The surface covered by the binder, on a terminase small subunit from unclassified Aliceevansviridae, was mostly helical, with nonpolar and charged side chains lying close together and a short loop and strand alongside. The binder was a nanobody (VHH) of 112 residues, numbered sequentially along the chain rather than by an antibody scheme. All structures and binding changes described here were computational predictions, not experimental observations.

Target sequence: MYAPRFLTKYGQELWKIKYNDIKGTPAEQNIDVLQYIELYVMAVENIRRAYREIKSEDIQKKNKTENGISYVKNPALITLKDSQKQLRDAIEFLETHSNVSVDEEADINAFL

Starting binder: EVQLVESGGGLVQAGGSLRLSCVASGITYPSLLMAWYRQPPGNERDWVATILLGSTSYADSVKGRFTVSRDNAKNTLYLQMNSLEPEDTATYYCWDYLEDIWGQGTLVTVSS

Modelled complex:
């Protein structure tokens, strides 16, 4: 089984590590588990990219309004929110249906 | 349902210290981006400190005196406040970017 080619080199390495957790188990035959490993790794890559682009001033001017908090217009903040939700969904699925080891903080922080 | 609950506020003399806690409930994994804000009496809510993954940043007025940290196993965000000044008197709020929610606040009063 090959890591998806659209991932970065780090992402392909992370994918291989997660795939090795299920190799030789029933989860290896579950296409949904394989798809969620891919989604997990994509989310990690996007969080790392967003982390490098978000600056403290993007957050400093948060004001409470009737409709919520107004945000600085940095698209990396949108990427962070969407990718963390994707990460949580992937972790929930993988922990329920496989023995994939999940340490998202370690995975995100590696080579930052 | 995700909720944030601040605690640890109170009355303290100038030069004193307090540690605030913000416990997040209803989530499996902590948000990557959280912040502390404060609202002085009769004023707007001001940014105090941010934590993104392991990186921290601070408003100039609190830098060197306040330290933000978190314990992901307990889903708890902390604000250690040292060398408190009367100008630090405010209601302190924690904020979670992912869910766009605030806690109820905890009042800190610093007397001279």

In the starting complex, the binder's CDR1 lay against target Ile47, Gln84 and Arg88, its CDR2 against target Tyr51 and Ile54, and its CDR3 along the target helix from Leu77 to Arg88. Each step mutated the best design so far and was compared with it.

In the first step, S55V was predicted to bind on par with the starting design, which was kept. In CDR2, Ser55 had both packed against and hydrogen-bonded to target Tyr51. Valine retained only the packing, suggesting that the bond was dispensable.

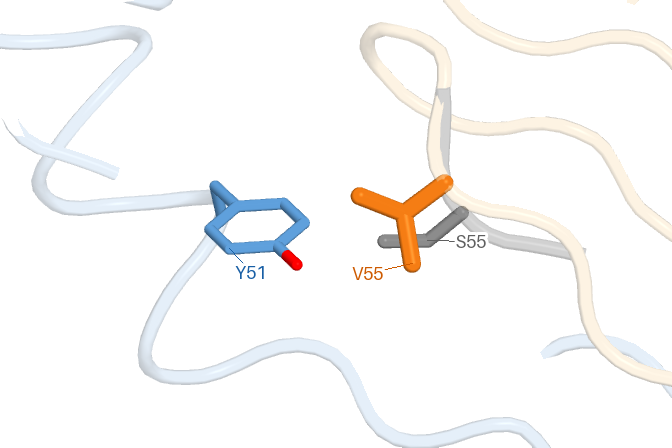
S55V beside target Tyr51, with the old side chain in gray, the new one in orange and target residues in blue. The close-ups each come from a single predicted structure, whose polar contacts are dashed; the text goes by what most predictions agree on, which may be fewer bonds.

Incorporating L53F+Y97L was expected to reduce affinity. In CDR2, Phe53 added target Ile47 and Asn109 to the leucine's contacts with Tyr51 and Ile108. In CDR3, Leu97 gave up the tyrosine's hold on target Leu77, Leu80 and Lys81, including a bond to the Leu77 backbone, and met Ile59 instead. Either mutation could have been responsible.

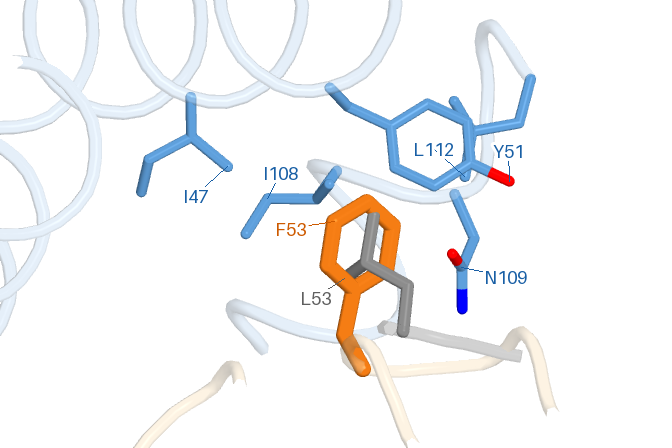
L53F among target Ile47, Tyr51, Ile108 and Asn109.

T28R+Y29I, both in CDR1, seemed in the prediction to help binding greatly. Thr28 had made no steady contact, whereas Arg28 formed a salt bridge with target Glu95. Ile29 lost the tyrosine's hydrogen bond to that glutamate, but kept its backbone bond to target Arg88 and its packing on Ile91 and Glu104, and now also packed against Arg88. Charge pairing and closer packing may both have contributed. This became the best design so far.

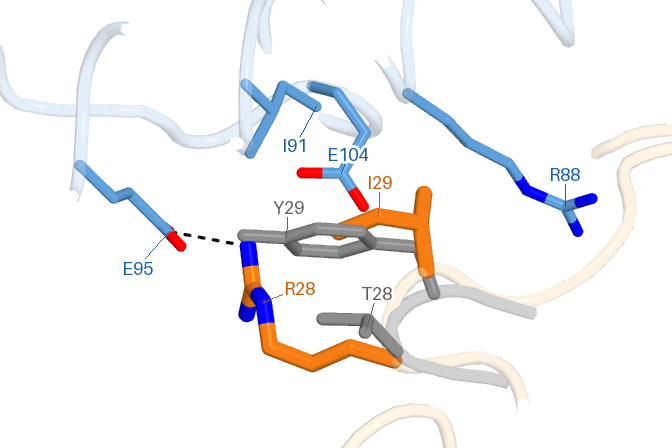
T28R+Y29I with target Arg88, Ile91, Glu95 and Glu104.

Modelling of L32G+Y97R indicated severely impaired binding. Leu32 in CDR1 had packed against target Ile47, Leu80 and Gln84, and binder Tyr97 against target Tyr71 and Leu77. The variant could not be placed reliably on the target, so its contacts were unknown.

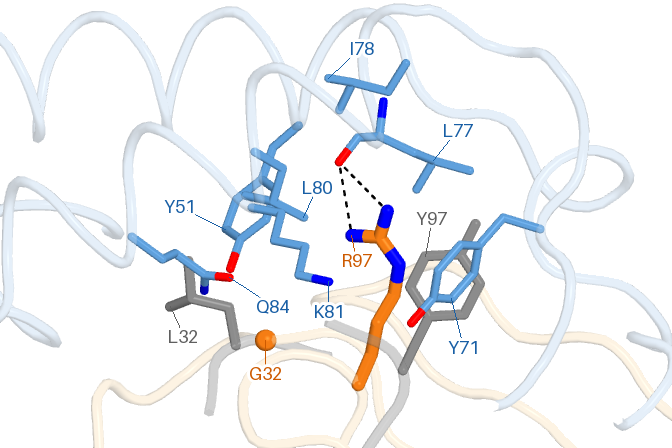
L32G+Y97R near target Tyr71, Leu77, Leu80 and Gln84.

The computed effect of R28P was to weaken binding. Proline rested on target Arg88 but could not form the salt bridge with Glu95, and binder Ile29 and Ser31 lost their hydrogen bonds to Arg88. Both the missing charge and a more constrained backbone were plausible causes.

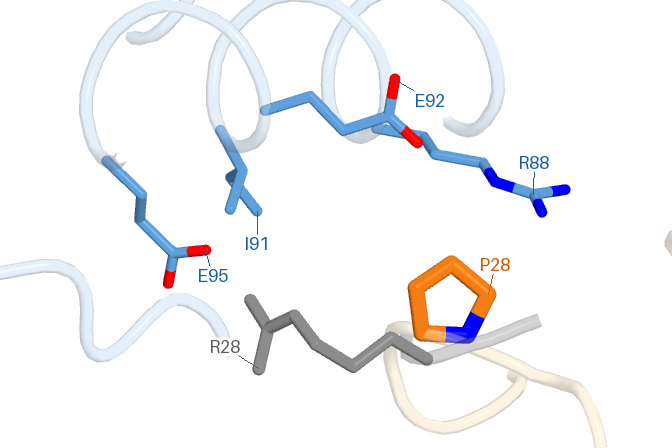
R28P near target Arg88, Glu92 and Glu95.

The next mutation was S31D, and the predicted outcome was essentially no change. This CDR1 position exchanged a hydrogen bond to target Arg88 for one to Gln84, apparently an even trade. Serine was retained.

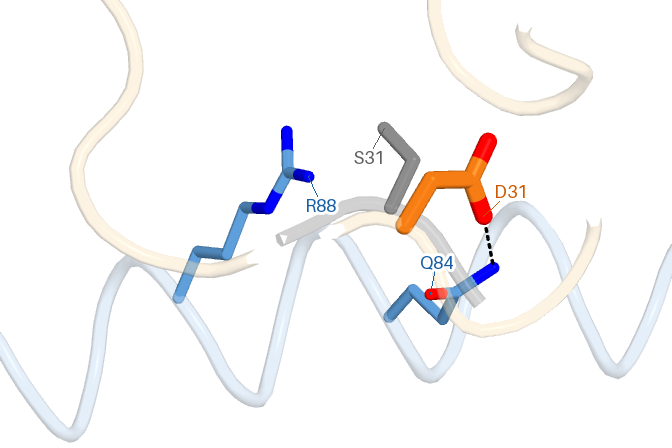
S31D beside target Gln84 and Arg88.

With L53F+W95K, the modelled binder was likely looser than the best design so far. Phe53 touched target Ile108 and Asn109 but left Tyr51. In CDR3, Trp95 had packed against target Ile69, whereas lysine found no steady partner. Both losing variants with Phe53 carried a second mutation, so its own cost remained uncertain.

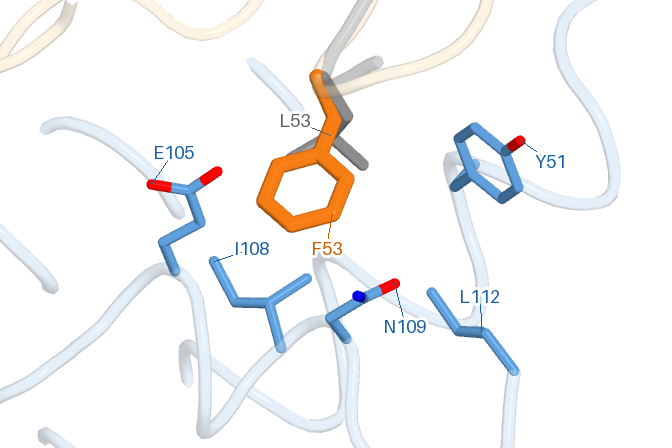
L53F near target Tyr51, Ile108 and Asn109.

Introducing E99H was expected to reduce affinity sharply. Glu99 in CDR3 had formed a salt bridge with target Arg88, whereas histidine only grazed Arg88 and Gln84. The binder shifted, and its Ile29 lost contact with target Ile91 and Glu104, along with the backbone bond to Arg88.

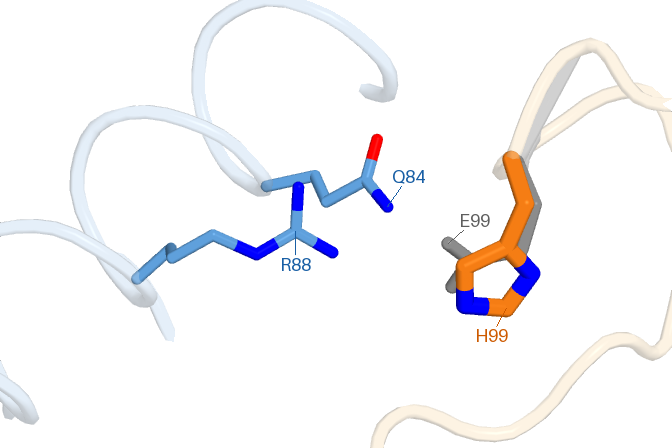
E99H near target Gln84 and Arg88, with the old binder superimposed on the new pose.

E99G also appeared to hurt predicted binding, though less severely. Glycine made no steady contact, and a new hydrogen bond from binder Asp100 to target Ser70 did not compensate. Two different replacements thus pointed to the value of an acid facing target Arg88.

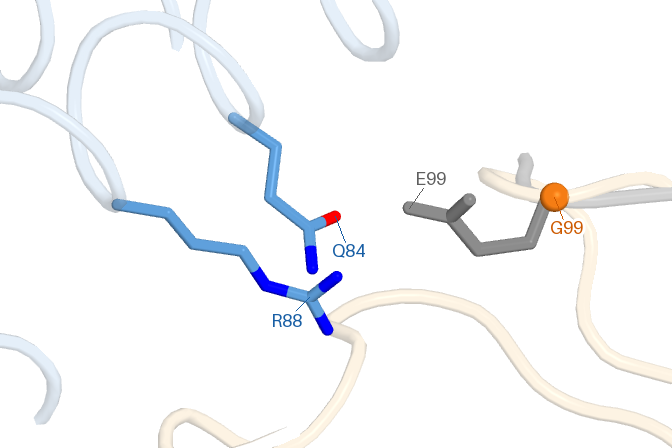
E99G near target Gln84 and Arg88.

For R28T+I29F, the prediction was impaired binding. Restoring Thr28 removed the salt bridge with target Glu95. Phe29 still packed against target Arg88 and Ile91, but lost Glu104 and the backbone bond to Arg88. The two effects could not be separated.

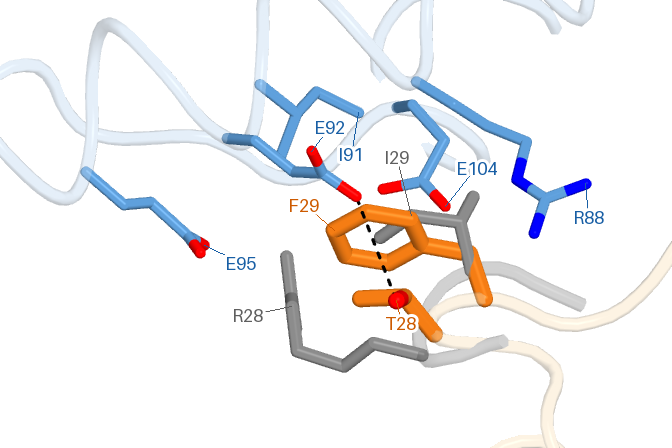
R28T+I29F with target Arg88, Ile91, Glu95 and Glu104.

What R28Y+L53G did to computed binding was to reduce it greatly. Tyr28 had no steady partner in place of target Glu95, and Gly53 scarcely reached target Tyr51, where leucine had bridged Tyr51 and Ile108. The binder moved, perhaps because contacts in two loops had been removed at once.

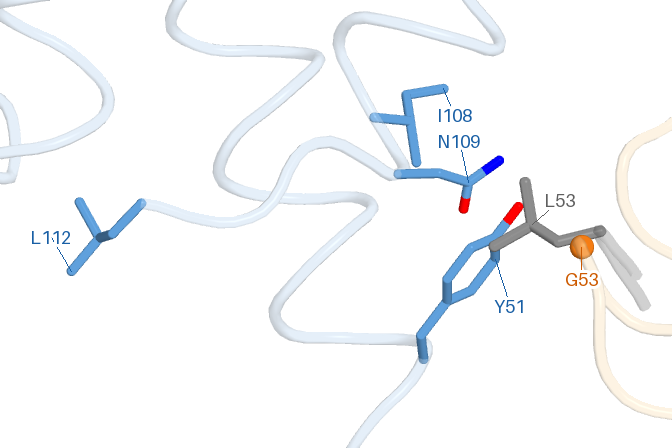
L53G near target Tyr51 and Ile108.

The pair S31N+L53V was tried next, and the predicted outcome was a decline. Asn31 lost the serine's hydrogen bond to target Arg88 and only brushed Gln84, while the shorter Val53 still met target Tyr51 and Ile108. Binder Ile29 also lost its backbone bond to Arg88, but the contacts did not single out either mutation.

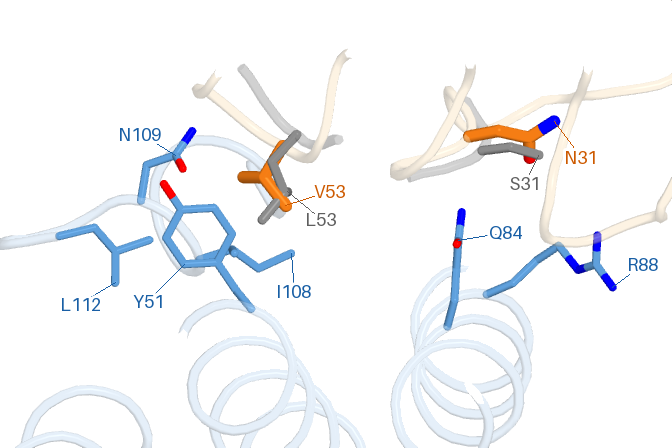
S31N+L53V with target Tyr51, Gln84, Arg88 and Ile108.

The L52V+S57K variant was modelled as likely much looser than the best design so far. In CDR2, Leu52 had spanned target Tyr51 and Ile54, but valine reached only Tyr51. Lys57 packed against target Ser56, which the binder's serine had hardly touched. These modest differences did not fully explain so large a loss.

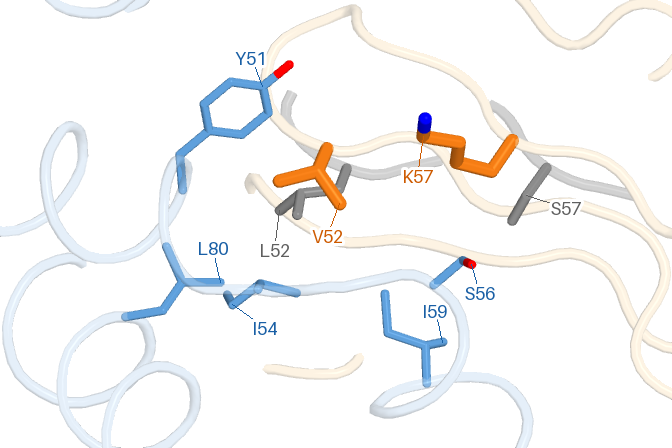
L52V+S57K with target Tyr51, Ile54 and Ser56.

Incorporating L32S was predicted to lower affinity drastically. The small, polar serine abandoned target Ile47 and Leu80 and kept only a glancing contact with Gln84. The binder shifted, and its Arg28 moved from target Glu95 to Glu104. This single mutation suggested that Leu32 was a hydrophobic anchor.

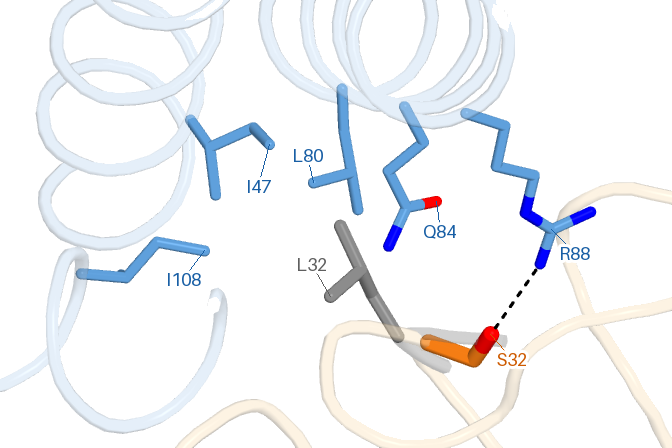
L32S near target Ile47, Leu80 and Gln84.

Y97N seemed to help binding in the prediction. Tyr97 had packed against target Tyr71 and Leu77, whereas the smaller asparagine hydrogen-bonded to the Leu77 backbone. Tyrosine had made such a bond in several variants that were no better, so the gain may have owed more to the accompanying shift of the binder. Its Leu33 reached target Ile54, and its Arg28 switched from target Glu95 to Glu92, although this brought it near the like-charged Arg88. Binder Ile29 lost target Ile91 and the backbone bond to Arg88. This variant became the best design so far.

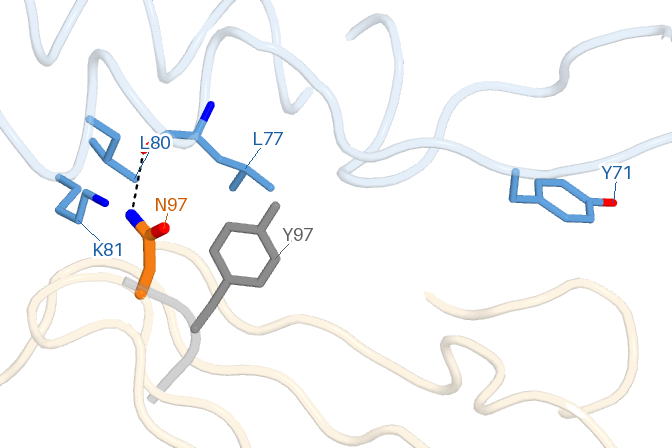
Y97N near target Tyr71, Leu77, Leu80 and Lys81.

Modelling of L98Y+D100W, both in CDR3, gave impaired binding. Tyr98 met the same target residues as leucine, Gln84 and Lys85. Trp100 spread over target Lys73, Leu77, Ile78 and Lys81, but gave up the aspartate's salt bridge with Lys81, and binder Arg28 lost its bridge to target Glu92. The added packing apparently did not repay the lost charge pairs.

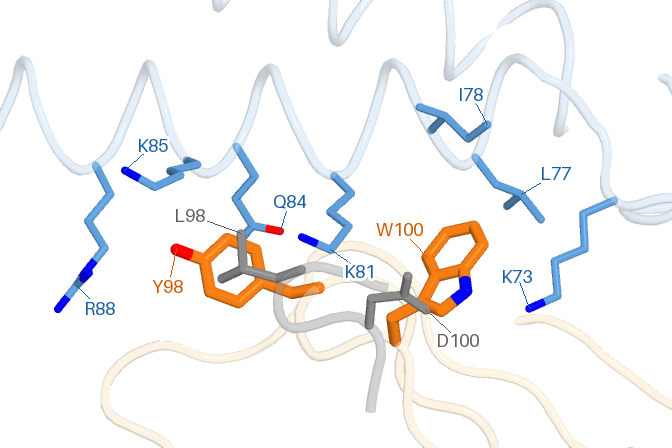
L98Y+D100W with target Leu77, Lys81, Gln84 and Lys85.

The computed effect of L32I+S55G was a large reduction in binding. Ile32 kept target Ile47 and Gln84 but lost Leu80, Ile108 and the backbone bond to Gln84, while Gly55 nearly lost contact with target Tyr51. Isoleucine's branching near the backbone may have fitted poorly, though the glycine could also have contributed.

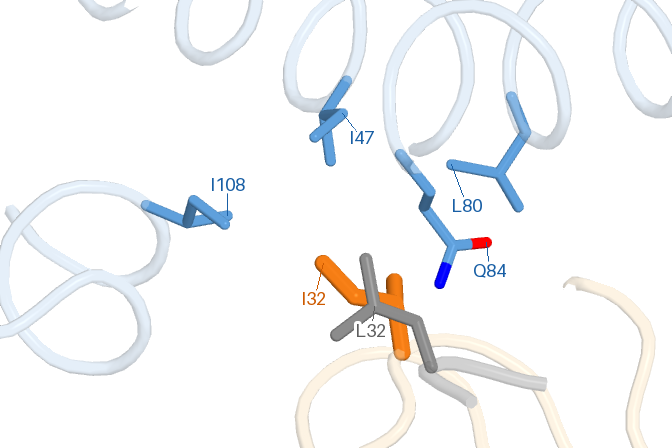
L32I among target Ile47, Leu80, Gln84 and Ile108.

The mutation R28K was then made, and the predicted outcome was no appreciable change. Lysine kept the salt bridge with target Glu92 and packed against Arg88, suggesting that either long, basic side chain would serve. Arginine was retained.

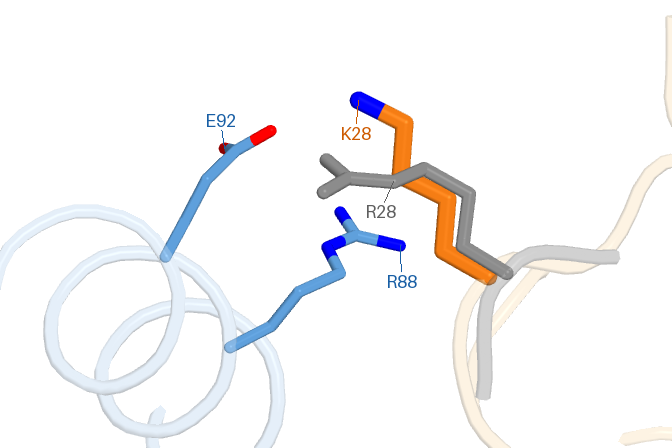
R28K beside target Arg88 and Glu92.

The overall best design carried T28R+Y29I+Y97N. It was predicted to bind far better than the starting nanobody, with a confidently modelled interface.

Final binder: EVQLVESGGGLVQAGGSLRLSCVASGIRIPSLLMAWYRQPPGNERDWVATILLGSTSYADSVKGRFTVSRDNAKNTLYLQMNSLEPEDTATYYCWDNLEDIWGQGTLVTVSS

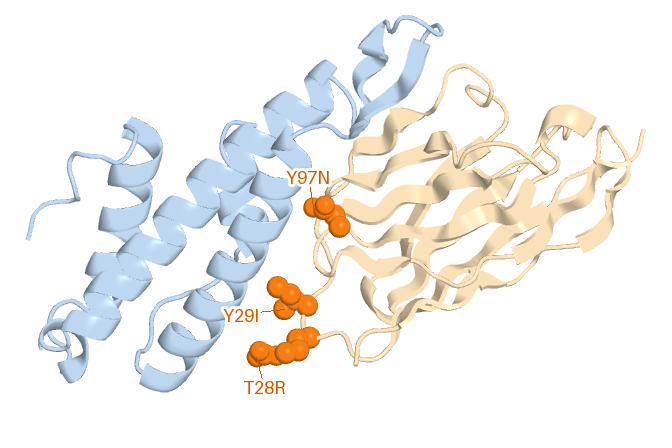
The final complex, with the target in pale blue, the binder in pale orange and side chains that differ from the start as orange spheres.

Overall, the predictions favored a hydrophobic center flanked by charge pairs. The center needed leucine at binder position 32, against target Ile47, Leu80, Gln84 and Ile108. Leucines at binder positions 52 and 53 covered target Tyr51 and Ile54 and were best left intact, although they were only ever changed alongside other residues. Around this center, the predictions favored glutamate at binder position 99 facing target Arg88, arginine or lysine at binder position 28 facing target Glu92 or Glu95 and, less certainly, aspartate at binder position 100 facing target Lys81. Asparagine was preferred to tyrosine at binder position 97, beside the target Leu77 backbone, and isoleucine at binder position 29, against target Arg88, was supported only together with Arg28. Binder positions 31 and 55 tolerated aspartate and valine, respectively. The changes to avoid, by these predictions, were shrinking the central leucines and giving up the salt bridges, even for an aromatic side chain that touched more of the target.